User: This site on a pyridoxamine 5'-phosphate oxidase-related FMN-binding protein from the Terrabacteria group mixes aromatic and aliphatic side chains with arginine-rich loops. How does a minibinder suit a surface that is both greasy and charged?

Target: MQEDRMALRRWLERHADRLYAYLTTVGRRTGRPHRIEIWFAVADGRVYLLSGGRDRSDWVRNIRANPQVTLELGGEVHTGKARVLQPDTAEDQLARRLLVEKYRRGGELDEWGRTSLPIVIEFEGVS

Starting binder: MSPRRRRYRELIEAAFKLRKRKEVEGLAESKDPKVRKAAAQFLLAYHDSQQLVSDDDSDDEDDEDEIEEPFEELMEYMENVEELLR

This is the structural model for those sequences.
């Protein structure tokens, strides 16, 4: 159990500098898996995402209907649970900061970071 | 157009978007700040385009839907990058 949590944390830390992860959500009407390529950030054994389309993005609508997701990162796939972060919390601010800092690269991401909907993926440790 | 030809066209378009994305990822490391900014704009637009396609609203994997608007937007941003490199 403790070793499994360390393995998950090492997996995330090993690949935190990659540009893309692949998120699979469950289709809210069909129940089918839907895999997308997505920007992500890692902190504290969690993965943070931002949705520029907010609640209108299909992957967010799918998550609200079924929070169970899988994330492929660095060739490994693990199941987690996604949830929308509460506004004006420390975690909300962290998610926005992490994503903007990672992907800014000389561009202008402040508006995207401020207006997007932040999501966290929590990975269940093996019990 | 046959279902197989349409599927191949979709795969070709996806591969094309991927090639352009990889070129622009390299440009995001440019020493020229105008090039970096244009590359970042393209990469954000590319990222957003991946999130706007409704997969649950279309059972029609075989019929051609016109997806010109998202593709044209990406090509417009790519043209901006290319102009800066000339």
């Amino acid at each position: 159990m403790q070793e499994d949590r360390m393995a998950l944390r090492r997996w995330l830390e090993r690949h935190a500098d990659r540009l893309y992860a692949y998120l699979t959500t469950v289709g809210r009407r069909t129940g089918r898996p839907h895999r997308i390529e997505i920007w992500f950030a890692v902190a504290d054994g969690r993965v943070y995402l931002l949705s520029g389309g907010r609640d209108r993005s299909d992957w967010v609508r799918n998550i609200r209907a079924n929070p169970q997701v899988t994330l492929e990162l660095g060739g490994e796939v693990h199941t987690g649970k996604a949830r929308v972060l509460q506004p004006d919390t420390a975690e909300d601010q962290l998610a926005r900061r992490l994503l903007v800092e990672k992907y800014r690269r000389g561009g202008e991401l402040d508006e995207w970071g401020r207006t997007s909907l932040p999501i966290v993926i929590e990975f269940e440790g093996v019990s | 157009m046959s279902p197989r030809r349409r599927r191949y066209r979709e795969l070709i378009e996806a591969a094309f978007k991927l090639r352009k994305r990889k070129e622009v990822e390299g440009l995001a490391e440019s020493k020229d700040p105008k090039v970096r900014k244009a590359a970042a704009q393209f990469l954000l637009a590319y990222h957003d385009s991946q999130q706007l396609v409704s997969d649950d609203d279309s059972d029609d994997e075989d019929d051609e839907d016109e997806i010109e608007e998202p593709f044209e937007e990406l090509m417009e941003y790519m043209e901006n990058v290319e102009e800066l490199l000339r």

Expert: The starting binder lays helix 3 across the nonpolar patch and brings an acidic loop toward the arginines. All structures and outcomes here are computed, and none is measured. Each design is compared with the template, the best binder so far.

User: What happens with H47Q, D62E and E66V?

Expert: Binder H47 rests against target I38 and W39 and hydrogen-bonds to the W39 backbone; D62 and E66 have no lasting contacts. Predicted affinity falls. No reliable pose emerges, and this design alone cannot single out a cause.

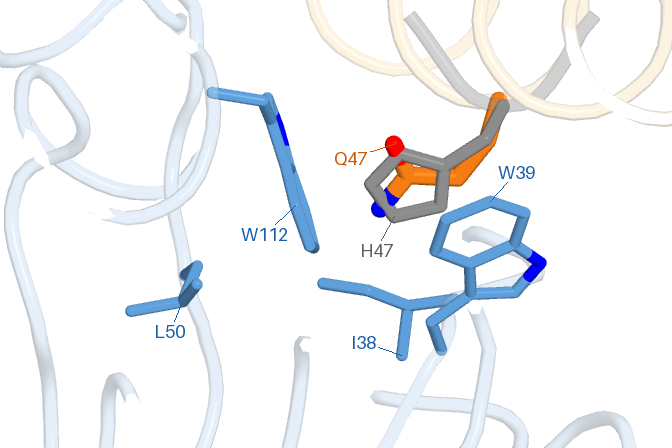
H47Q near target I38 and W39, with the old side chain gray, the new one orange and target residues blue. Here and below, any dashes link polar atoms that lie close in one sampled model; the text follows the consensus of the predictions, so the two can differ.

User: And D57E, in the loop?

Expert: Binder D57 leans on target R29. The prediction is essentially unchanged, so the template stays. Glutamate hydrogen-bonds to target R28, R29, T30 and H34, without evident benefit.

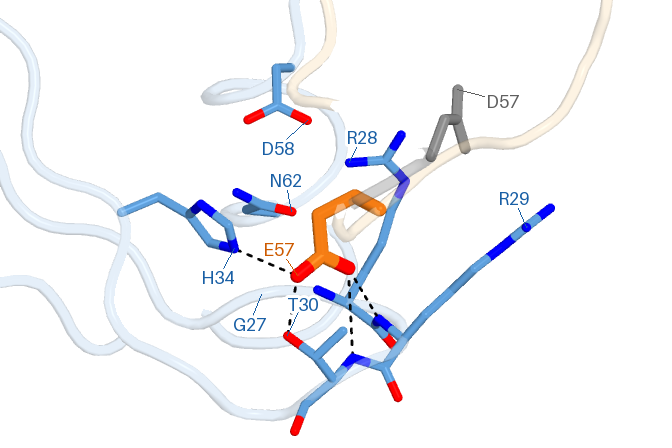
D57E beside target R28, R29, T30 and H34.

User: What about S58P?

Expert: Binder S58 has no regular partner. The result is a tie, and serine stays. Proline finds no partner either, and binder S54 loses its backbone hydrogen bond to target D58 at no apparent cost.

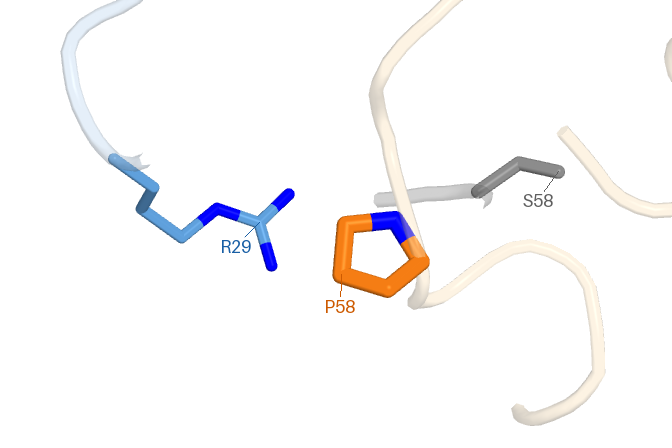
S58P beside target R29.

User: What does H47Q do alone?

Expert: It replaces the histidine touching target I38 and W39, and is disfavored by the calculation. The pose is again uncertain, suggesting that histidine helps seat this template.

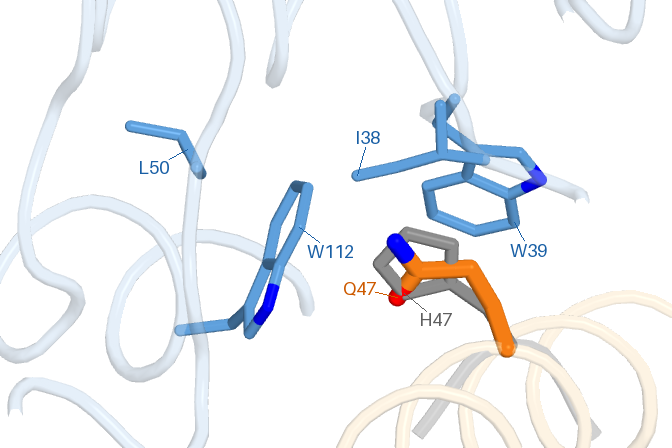
H47Q near target I38, W39, L50 and W112.

User: Suppose H47Q comes with K37R and D55S?

Expert: Besides the H47 contacts, binder K37 grazes target G106 and G107, and binder D55 hydrogen-bonds to target H34. This is a predicted loss, with no dependable structure to interpret.

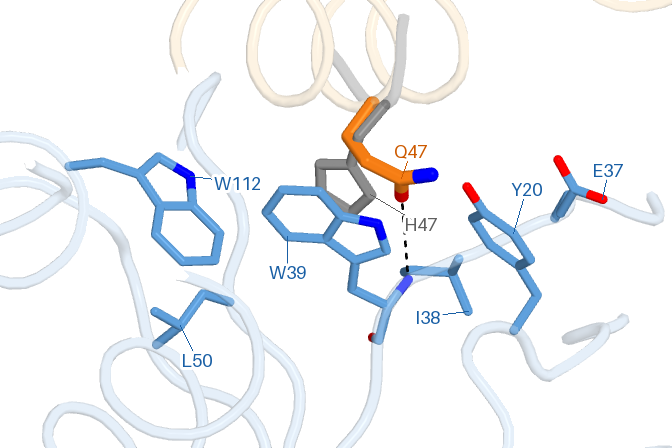
H47Q near target Y20, E37, I38 and W39.

User: How does P70R fare?

Expert: Binder P70, in helix 4, makes no consistent contact. Predicted affinity rises sharply, and this becomes the template. Arginine lands near target R56, a like charge, so direct contact does not explain the gain. Removing proline may steady the helix. Elsewhere, binder R19 replaces R21 against target Y20 and E37, and binder E25 gains a salt bridge to target R105.

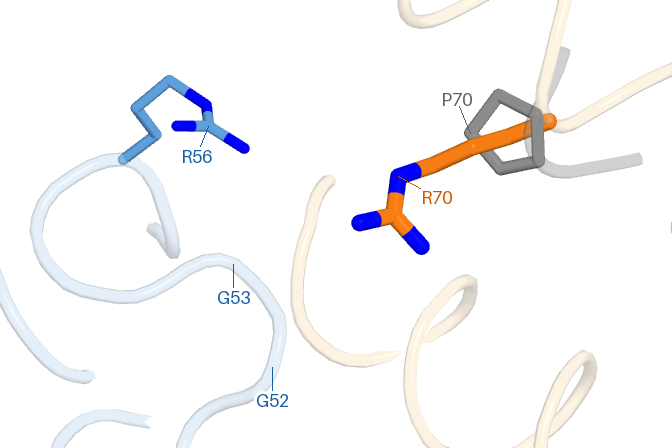
P70R near target G52, G53 and R56, with the old binder laid onto the new pose.

User: What does D57E do on this template?

Expert: Binder D57 now hydrogen-bonds to target R28, R29, T30 and H34. Lengthening it brings a predicted loss. Glutamate keeps similar contacts, but binder R21 displaces R19, and binder D48 loses a hydrogen bond to target W112. The extra length may nudge the rest of the interface.

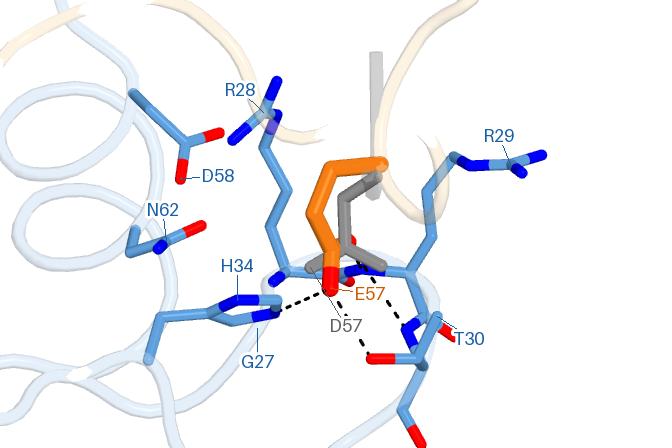
D57E among target G27, R28, R29, T30 and H34.

User: And H47Q, D55G and D57E together?

Expert: Binder H47 and D57 hold the contacts already described. Binder D55 pairs with target R28 and hydrogen-bonds to H34 and N62, but sits near the target's negative D58. The combination is favored by the calculation and becomes the template.

Binder Q47 keeps the bond to the target W39 backbone, E57 engages target R29, T30 and H34, and G55 has no stable partner. Binder D59 now pairs with target R28. Glycine may relieve repulsion and let the loop accommodate glutamate, but no design isolates its effect. Mutations disfavored alone can evidently be accepted in another context.

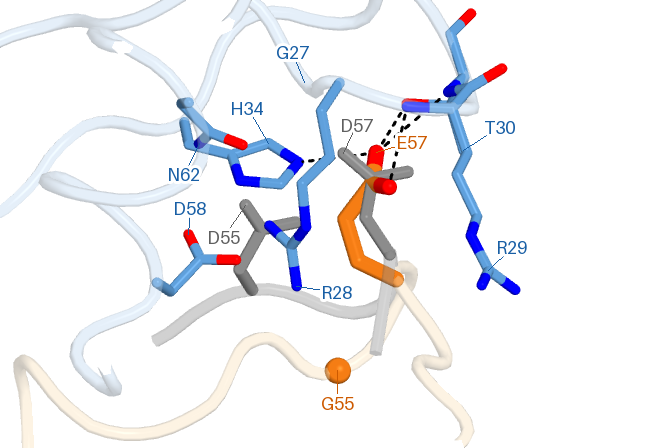
D57E and D55G near target R28, R29, T30, H34 and D58.

User: What about Q51G?

Expert: Binder Q51, in helix 3, nestles against target I36, I38 and W59, hydrogen-bonding to W59 and, backbone to backbone, to D58. Predicted affinity falls. Glycine retains only the backbone bond, and binder Q47 loses its bond to target W39. The missing side chain probably leaves a gap.

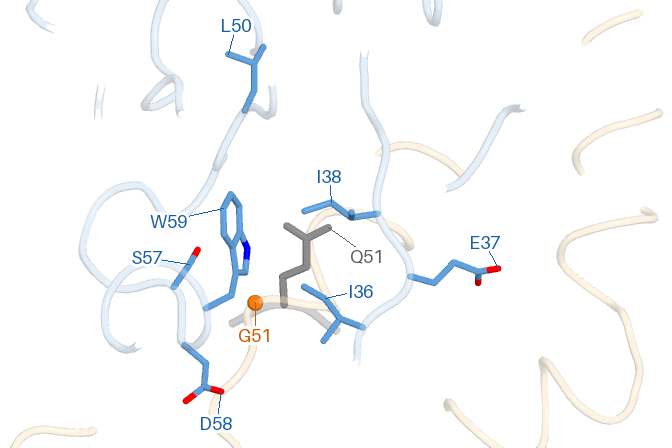
Q51G near target I36, I38, D58 and W59.

User: And Q51G with L44M and D60T?

Expert: Along with the Q51 contacts, this involves binder L44, lying against target W39, L109 and W112; binder D60 is unengaged. The predicted loss is large. Methionine keeps leucine's neighbors, glycine again sheds the side-chain contacts, and threonine adds none. Both helix mutations could contribute.

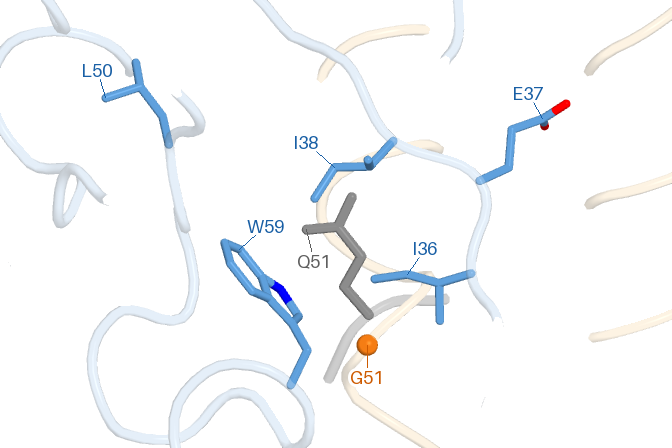
Q51G beside target I36, I38 and W59.

User: How does L44M do by itself?

Expert: Replacing the leucine against target W39, L109 and W112 is strongly disfavored by the calculation. Methionine touches the same residues, so the difference may be shape: branched leucine could fit better than a longer, flexible chain. Binder R19 and E25 also cede their salt bridges to nearby binder residues.

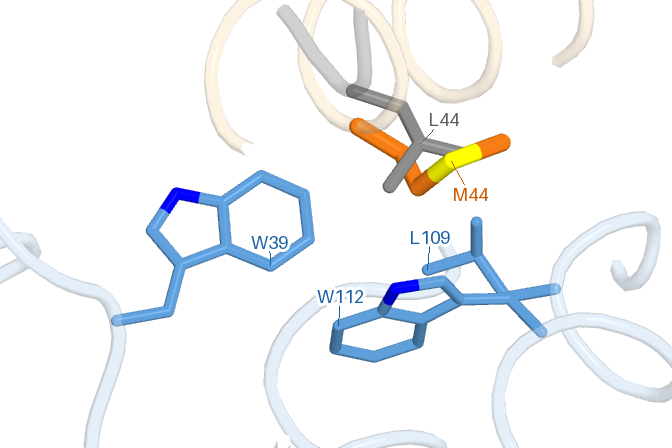
L44M against target W39, L109 and W112.

User: What happens with D62E?

Expert: In this template, binder D62 forms a salt bridge with target R61. The mutation gives a predicted loss. Glutamate makes no lasting contact, and binder D59 loses target R28. The loop seems to depend on where its charges sit as well as their sign.

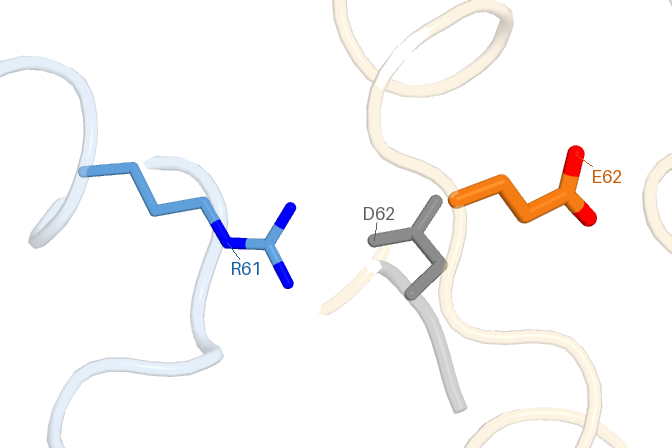
D62E beside target R61.

User: What about Q47L, S58Q and E66Q?

Expert: Binder Q47 bonds to the target W39 backbone, S58 bonds through its own backbone to target R29, and E66 pairs with target R56. Predicted affinity falls steeply. Leucine touches target Y20 and W39, Q58 only brushes target R29, and Q66 meets target R56 without a salt bridge. The lost polar interactions plausibly matter, though their shares cannot be separated.

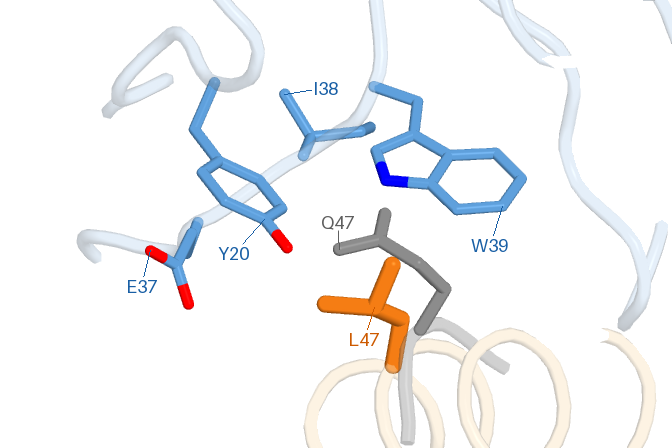
Q47L near target Y20, E37, I38 and W39.

User: And R36Y, D60Y and R70W?

Expert: Binder R36 touches target G106, D60 is free, and R70 lies near target R56. A large predicted loss follows. Y36 reaches target Y103, R104 and R105, Y60 reaches target H34 and D58, and W70 finds no partner. The pose shifts, however, parting binder L44 from target L109 and breaking binder E25's bonds to target Y20 and R105. Those losses may outweigh the additions.

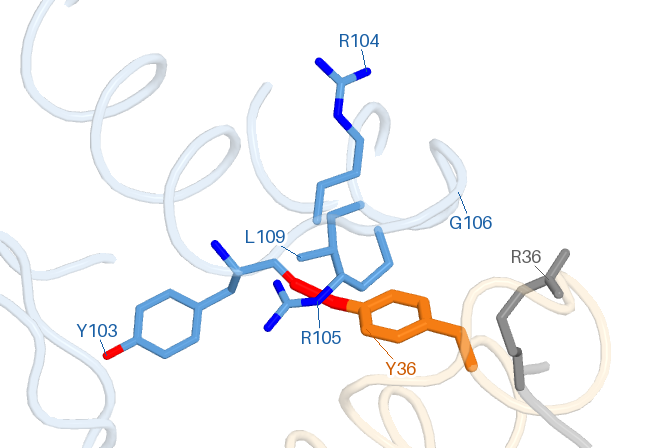
R36Y beside target Y103, R104, R105 and G106.

User: What does A40T do?

Expert: Binder A40, in helix 3, just skims target G107. Threonine is heavily disfavored by the calculation. It contacts target R105 and E108, while binder E25 loses its salt bridge to R105 and binder R19 leaves target Y20 and E37. A larger, branched residue may crowd this target loop.

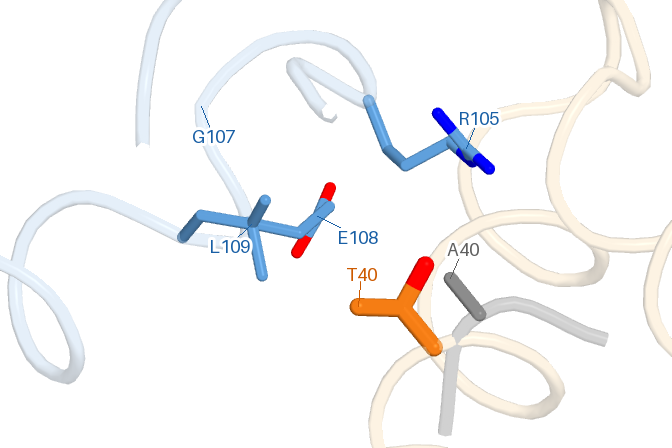
A40T near target R105, G107 and E108.

User: How about Q47S, D56W and S58T?

Expert: Binder Q47 holds target W39, D56 pairs with target R32, and S58 bonds to target R29. Predicted affinity falls a long way. Serine scarcely reaches the target, tryptophan has no settled contact, and threonine rests on target T30. Losing the hydrogen bonds and salt bridge probably contributes, but no mutation is isolated.

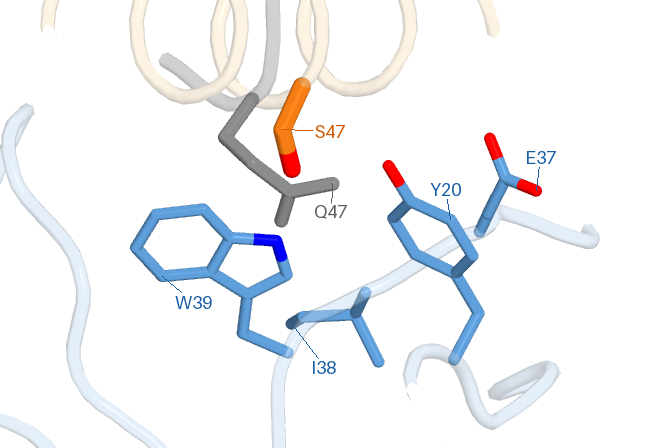
Q47S near target E37, I38 and W39.

User: Which design comes out best, and what does this target want?

Expert: The template carrying H47Q, D55G, D57E and P70R, which shows a large predicted gain over the start.

Final binder: MSPRRRRYRELIEAAFKLRKRKEVEGLAESKDPKVRKAAAQFLLAYQDSQQLVSGDESDDEDDEDEIEERFEELMEYMENVEELLR

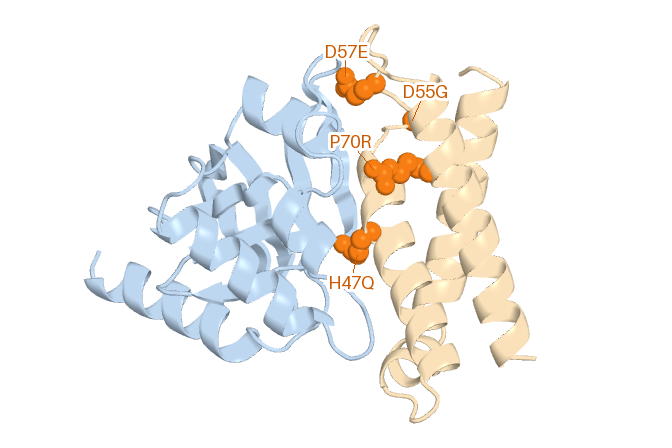
The final complex, with the target pale blue, the binder pale orange and side chains that differ from the start as orange spheres.

The predictions favor a closely fitted helix 3: leucine at binder position 44 against target W39, L109 and W112, glutamine at 51 against target I36, I38 and W59, and small alanine at 40. Position 47 suits a polar side chain reaching the target W39 backbone, histidine at the start or glutamine alongside the other retained mutations.

In the binder loop, they favor G55 together with E57, and aspartates at 56, 59 and 62 facing target R32, R28 and R61. Binder R19, E25 and E66 add salt bridges to target E37, R105 and R56, respectively. Arginine is preferred to proline at 70, possibly for the helix's sake.

They disfavor methionine at 44, threonine at 40, glycine at 51 and glutamate at 62, as well as the combinations that trade polar residues for bulky hydrophobic ones.